An isoleucine near the end of a short helix sits at the heart of this site, with a pair of aspartates earlier in the helix and a tyrosine in the loop just beyond. It belongs to our target, an SDR family NAD(P)-dependent oxidoreductase from Pseudomonadota. The structures and outcomes we discuss all come from prediction, and real binding may differ.

Here is the target: MSTWFITGCSTGLGRHFAQTVLERGHNAVVTARNPEKIDDFVAIYPNTALALALDVTNKQQVQKTVQAAQARFGAIDVLLNNPDTVIALP

And here is our starting nanobody, numbered sequentially along its chain: QVQLQESGGGLVQPGGSLRLSCAASGFTSRIYVMGWFRQAPGKEREFVAASSSSGSSTNYADSVKGRFTISTDNAKNTVYLQMNSLNSGDTAVYYCAAPAGRPPDVSRPPPYAYWGQGTQVTVSS

Predicted structure:
């Protein structure tokens, strides 16, 4: 079991990655600008999913979401970013 | 008035089957997920299964995988739990649940907020 941090999970490829990660039994921190679009992941995977609001261009918000992810699951093992966005791991 | 109403519980022999139903009413917004939890005497409530309203996404606790099947009927706002190959470890009160919408400015996802009264399932020889 590993912990994945995934950006852009409300639609498209990011959402498909989040679904696959959770289906395989991993922990997933799923993020989106509008977390209402990703709250279904937590309801279906309440033990392994954490849904957080994230604007990847906001450094303070990135730091807070990484801290919340670490508080919930500990170490983050995998970071999946949008192609145009980079998030530094702690 | 939001209500979740479970039915279908009862007494069953080991190896037997039961089908639980949960009907939802009084919701003002679309129900997008429904789940089943259970609580045995002296234990904490534990997750059993959940499904999206479309049925396209489902999840099961490891202890019930391959034996339990969740399904949905969107036209009736109803979720079902087919329980096969029951054993004494499945004895519990089974609860249907649904999440609330996310409150504004909350970074944490909302928990399951709506719960039925529960239905007793007892597996005995």
């Amino acid at each position: 079991m590993s912990t994945w941090f995934i950006t852009g999970c409300s639609t498209g490829l990011g959402r498909h990655f989040a679904q696959t990660v959770l289906e395989r039994g991993h922990n997933a921190v799923v993020t989106a600008r509008n977390p209402e679009k990703i709250d279904d992941f937590v309801a279906i995977y309440p033990n392994t999913a954490l849904a957080l609001a994230l604007d990847v261009t906001n450094k303070q918000q990135v730091q807070k979401t990484v801290q919340a992810a670490q508080a919930r699951f500990g170490a983050i093992d995998v970071l999946l970013n949008n192609p145009d966005t980079v998030i530094a791991l702690p | 008035q939001v209500q979740l109403q479970e039915s279908g519980g009862g007494l069953v022999q080991p190896g037997g089957s039961l089908r639980l139903s949960c009907a939802a009413s009084g919701f003002t917004s679309r129900i997008y997920v429904m789940g089943w939890f259970r609580q045995a005497p002296g234990k904490e409530r534990e997750f059993v299964a959940a499904s999206s309203s479309s049925g396209s996404s489902t999840n099961y606790a490891d202890s019930v995988k391959g034996r339990f099947t969740i399904s949905t009927d969107n036209a009736k706002n109803t979720v079902y739990l087919q329980m096969n190959s029951l054993n004494s470890g499945d004895t519990a009160v089974y609860y249907c649940a649904a999440p609330a919408g996310r409150p504004p400015d909350v970074s944490r996802p909302p928990p399951y907020a709506y719960w039925g009264q529960g239905t007793q399932v007892t597996v005995s020889s």

That isoleucine is the target's I44, and the binder's V33, A50 and N59 rest against it. This design is our current lead, and each variant is built on and compared with the lead of the moment.

## Position 109, aspartate

We begin in CDR3 with P to D at position 109, and predicted affinity falls sharply. The proline rests against the target's V42, whereas the variant cannot be placed reliably. Aspartate probably suits that nonpolar neighbour poorly, and the loop may also miss proline's stiffness.

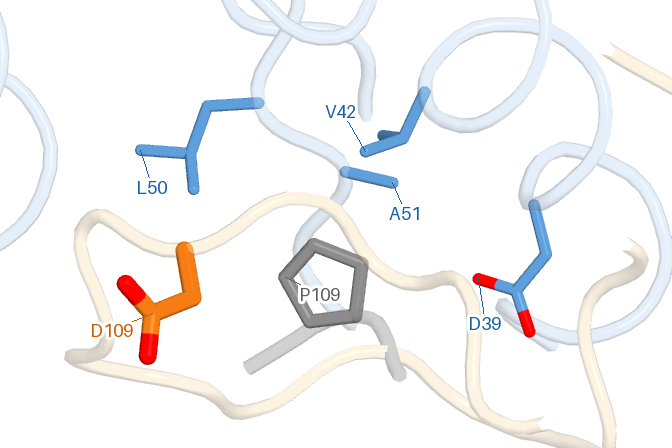
P to D at position 109, overlaid on the earlier pose near D39, V42, L50 and A51, with the old side chain gray, the new one orange and target residues blue. Throughout, dashed lines are the polar contacts of just the one model drawn; a bond that most other predictions lack is treated as absent in the text.

## Position 59, phenylalanine

In CDR2, N to F at position 59 is predicted to weaken binding greatly. The asparagine hydrogen-bonds to the target's I44 backbone and lies against I44 and Y45. Phenylalanine's ring cannot make that bond, and no dependable binding arrangement emerges.

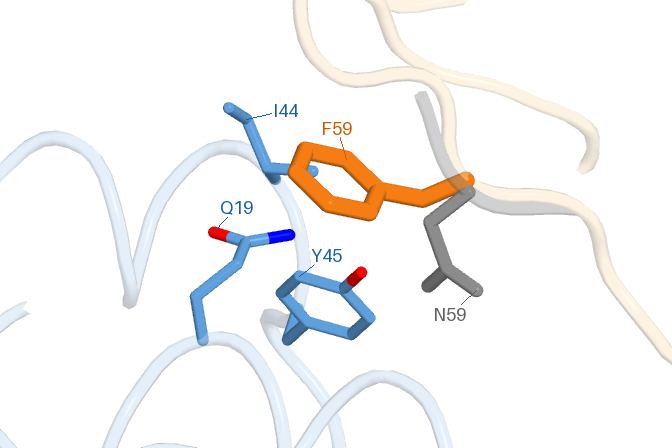
N to F at position 59, overlaid on the earlier pose beside Q19, I44 and Y45.

## Position 102, asparagine

With R to N at position 102, in CDR3, predicted affinity falls. Arginine lies along the target's P35 and D39, forming a salt bridge with the latter. The shorter, neutral asparagine keeps no lasting hold, and new contacts from the binder's P111 to the target's V42 and A43 apparently fail to compensate.

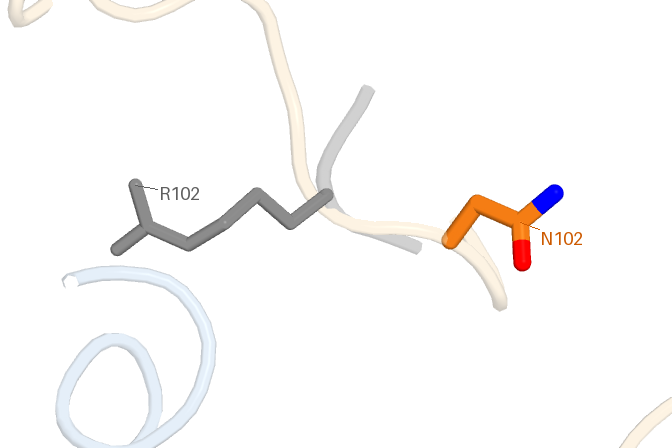
R to N at position 102, with the old binder overlaid on the new pose.

## Position 102, methionine

R to M at position 102 is predicted to diminish binding. Methionine is long and flexible but has no charge to offer the target's D39, and the complex becomes uncertain. Length alone seems insufficient.

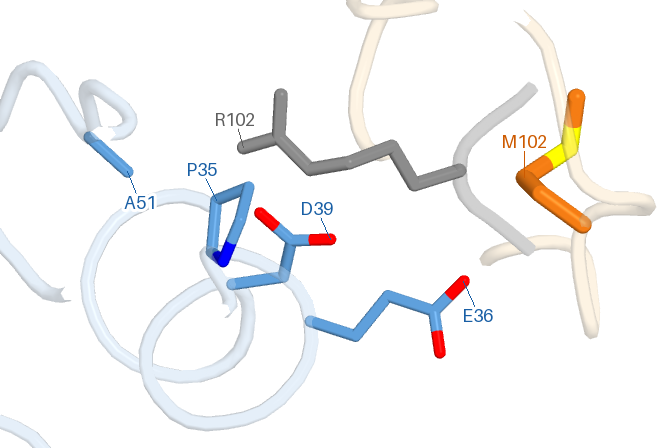
R to M at position 102, near the target's P35, E36, D39 and A51.

## Position 102, tryptophan

Next comes R to W at position 102, and predicted affinity falls. The bulky ring only grazes the target's D39. The binder's R108 takes over the salt bridge and hydrogen-bonds to the target's A51 backbone, but this substitute appears less effective.

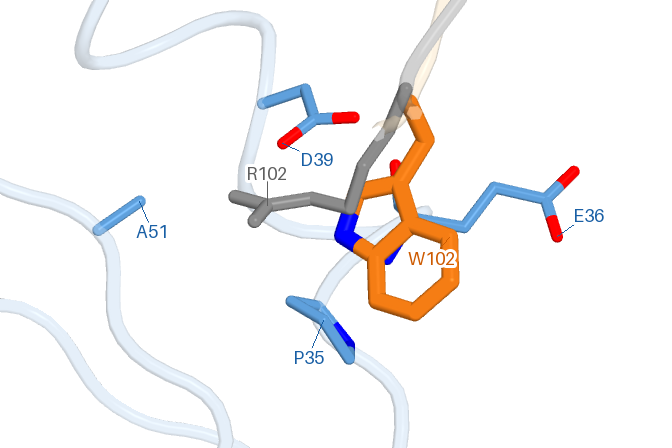
R to W at position 102, with the target's P35, E36, D39 and A51.

## Position 102, threonine

Changing R to T at position 102 is predicted to weaken binding. Threonine makes no persistent contact, and the binder's P111 again settles against the target's V42 and A43. Every replacement so far removes the positive charge facing D39, which is the likely common cost.

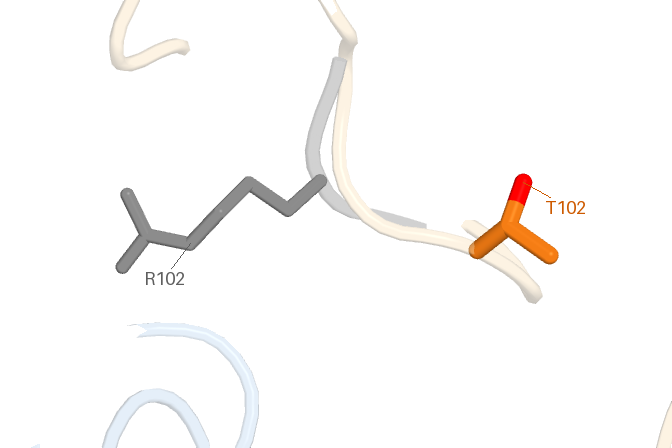
R to T at position 102, with the old binder superposed on the new pose.

## Position 59, tyrosine

For N to Y at position 59, predicted affinity falls steeply. Tyrosine can hydrogen-bond, but its hydroxyl sits at the far end of a ring, probably out of position for the target's I44 backbone. The variant's placement is unresolved.

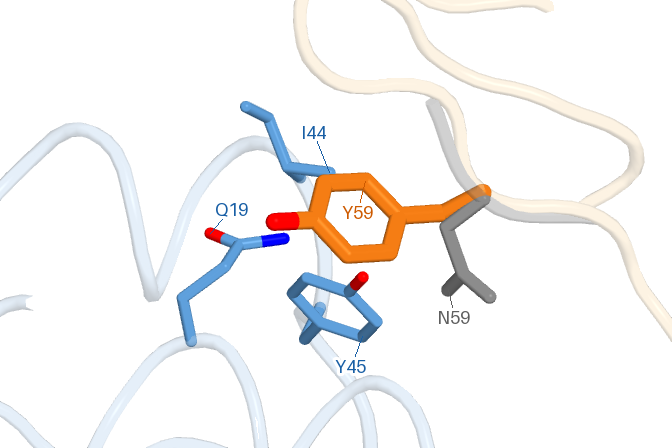
N to Y at position 59, overlaid on the earlier pose beside Q19, I44 and Y45.

## Position 59, isoleucine

N to I at position 59 is predicted to diminish binding greatly. Isoleucine is much nearer asparagine's size, yet this complex is also uncertain. Taken with the aromatic variants, that points to the loss of the amide and its bond to the target's I44, rather than bulk alone.

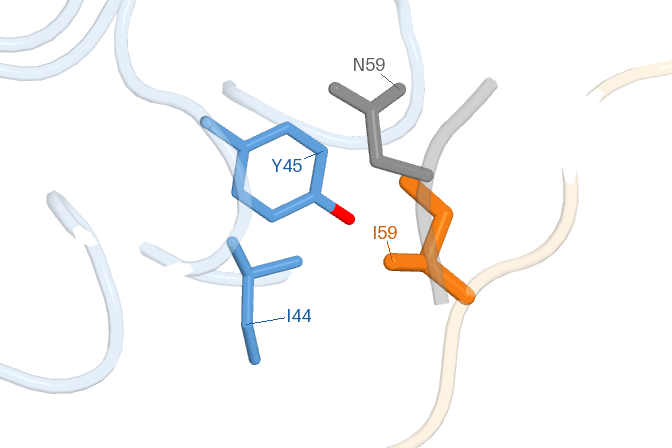
N to I at position 59, next to the target's I44 and Y45.

## Position 52, glycine

When we change S to G at position 52, in CDR2, predicted affinity falls dramatically and no reliable arrangement remains. The serine only brushes the target's I44, so its contacts don't explain the loss. Perhaps it helps shape the loop.

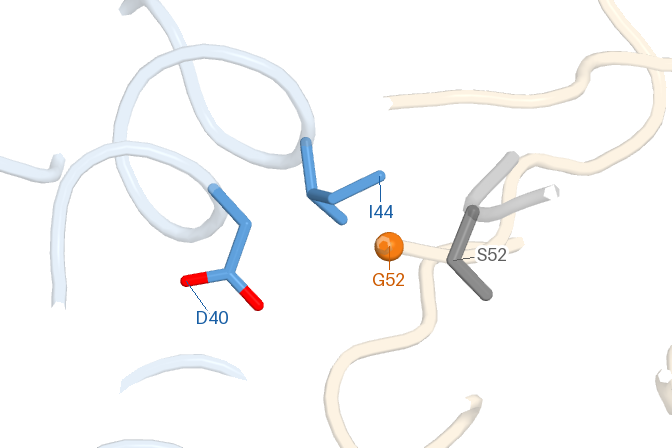
S to G at position 52, near the target's D40 and I44.

## Position 112, phenylalanine

Y to F at position 112, in CDR3, is predicted to weaken binding severely. The tyrosine leans on the target's A43 and hydrogen-bonds to its backbone. Phenylalanine lacks only the hydroxyl, yet the binder can no longer be placed with confidence, suggesting that this bond anchors the starting arrangement.

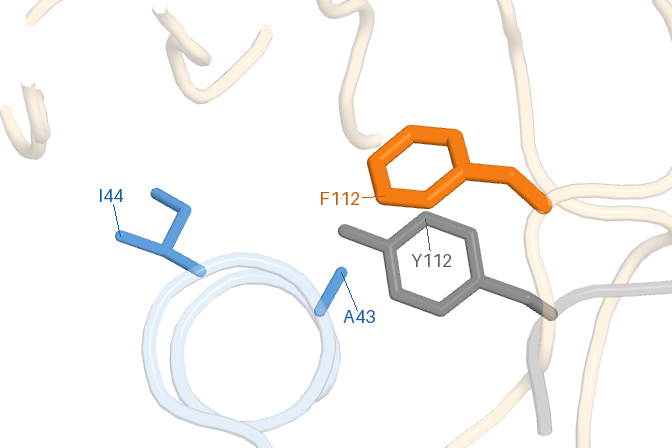
Y to F at position 112, beside the target's A43 and I44.

## Position 57, proline

S to P at position 57, in CDR2, is predicted to boost binding. Serine's hydrogen bond to the target's Q19 gives way to a proline ring nestled against D40, F41 and I44, a plausible fit for a compact, nonpolar side chain.

The whole binder shifts, too. Its S52 now hydrogen-bonds to the target's D40, and its Y32 gains contact with D39 and A43. Meanwhile, its F47 leaves the target's P46, and its A50 and N59 stop resting on I44. The benefit may come from this rearrangement as well as from the ring. This variant becomes the current lead.

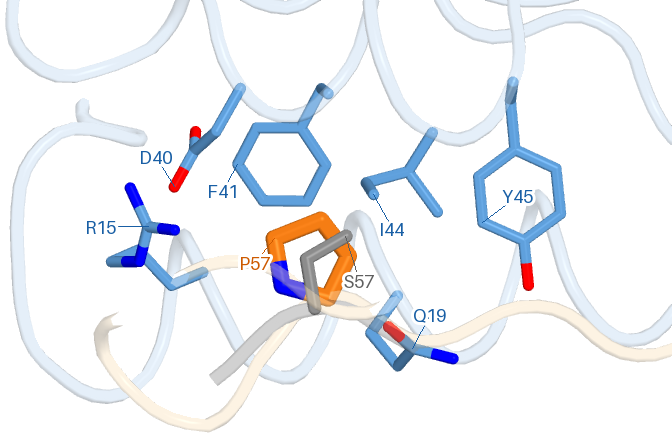
S to P at position 57, with the old binder overlaid on the new pose, among R15, Q19, D40, F41, I44 and Y45.

## Position 52, aspartate

With S to D at position 52, predicted affinity falls sharply. In the current lead, this serine touches and hydrogen-bonds to the target's D40. Aspartate would set one negative charge against another, and the complex becomes uncertain. Like glycine, it also removes a hydroxyl that may be important here.

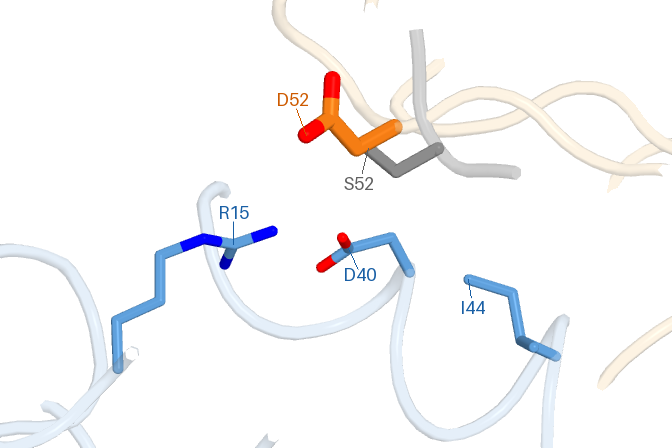
S to D at position 52, near the target's R15, D40 and I44.

## Position 58, glutamine

Changing T to Q at position 58, in CDR2, is predicted to diminish binding. Both residues use their backbone to hydrogen-bond with the target's Q19 and Y45, so the contacts leave the result unexplained. The flexible glutamine adds no evident new interaction.

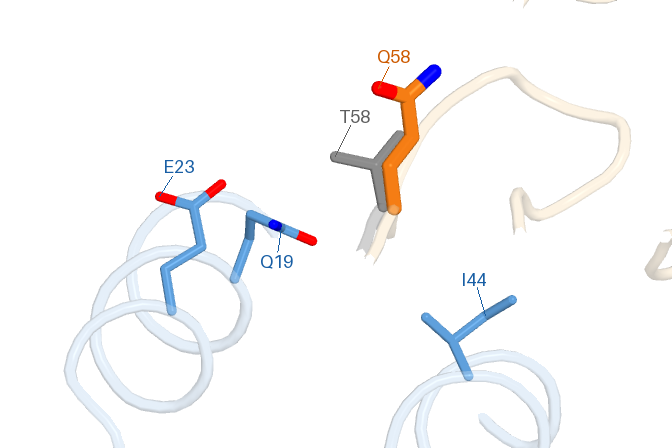
T to Q at position 58, with the target's Q19, E23 and I44.

## Position 107, glutamate

Predicted affinity falls with S to E at position 107, in CDR3. Serine skims the target's V42, L50 and A51, while glutamate finds no stable partner, perhaps being too large and charged for that nonpolar patch. The binder also moves, regaining the starting contacts of its F47, A50 and N59 but giving up those that its Y32 and S52 acquired with the proline.

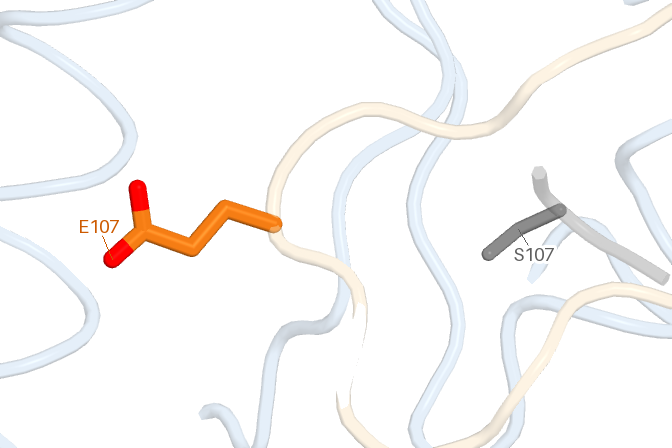
S to E at position 107, with the old binder overlaid on the new pose.

## Position 102, serine

R to S at position 102 is predicted to weaken binding. In the current lead, arginine pairs with the target's D39 and hydrogen-bonds to its E36 backbone, whereas serine scarcely reaches D39. The binder's R30 picks up the salt bridge and its P103 replaces V106 against D39, but again a substitute arginine seems not to be enough.

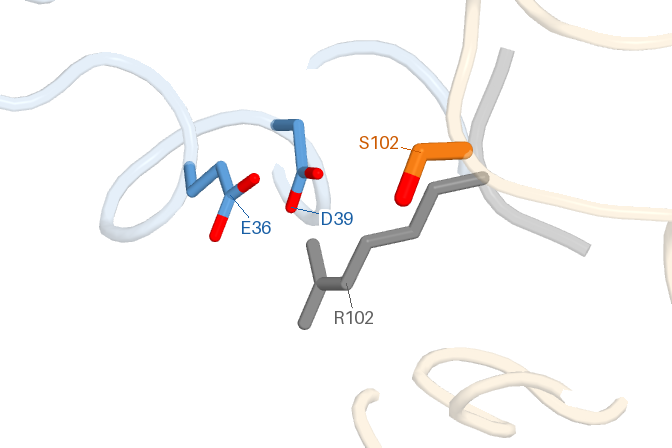
R to S at position 102, near the target's E36 and D39.

## Position 58, tyrosine

With T to Y at position 58, predicted affinity rises. The backbone hydrogen bonds to the target's Q19 and Y45 persist, and the tyrosine also lies against Q19. Its broad ring probably supplies a contact surface that threonine and glutamine do not. This variant becomes the current lead.

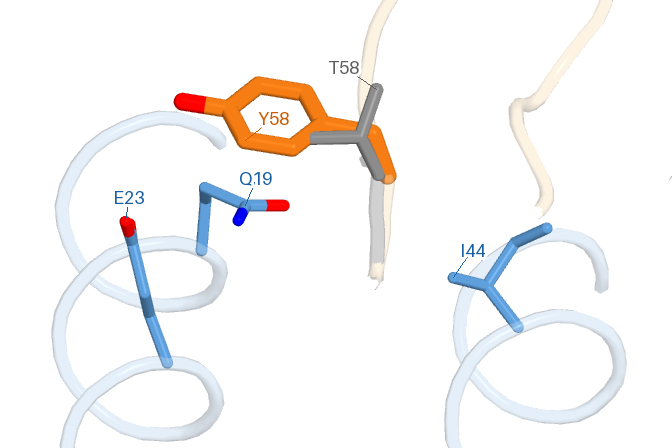
T to Y at position 58, with the target's Q19, E23 and I44.

## What this target wants

The best design carries S to P at position 57 and T to Y at position 58. It is predicted to bind far more strongly than the start, though confidence in its interface is only moderate.

Here is its sequence: QVQLQESGGGLVQPGGSLRLSCAASGFTSRIYVMGWFRQAPGKEREFVAASSSSGSPYNYADSVKGRFTISTDNAKNTVYLQMNSLNSGDTAVYYCAAPAGRPPDVSRPPPYAYWGQGTQVTVSS

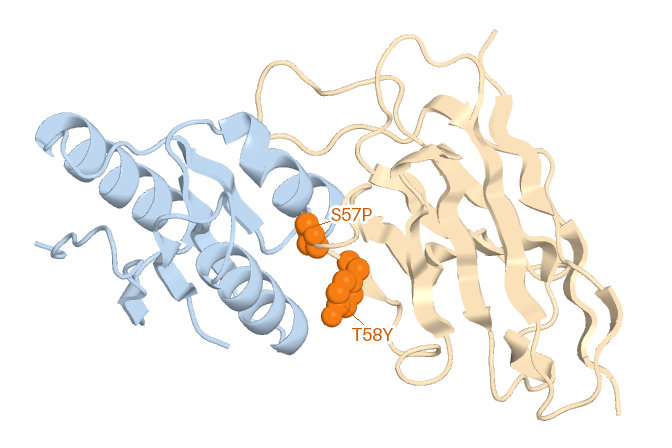
The final complex, with the target pale blue, the binder pale orange and the side chains that differ from the start as orange spheres.

In CDR2, the predictions favor a compact proline at 57 against the target's D40, F41 and I44, an aromatic ring at 58 against Q19, and a small hydroxyl at 52 for D40. In CDR3, they favor arginine at 102, long and positive enough to pair with the target's D39. Around these, the binder's Y32, V33, V106, P109 and P110 cover the target's surface from P35 to P46.

They also favor keeping the binder's N59 and Y112, although both were tested only in the starting arrangement and their hydrogen bonds are not evident in the final one. What they disfavor is acidic side chains at 52, 107 or 109, glycine at 52, glutamine at 58, aromatic or nonpolar replacements at 59, and neutral residues at 102.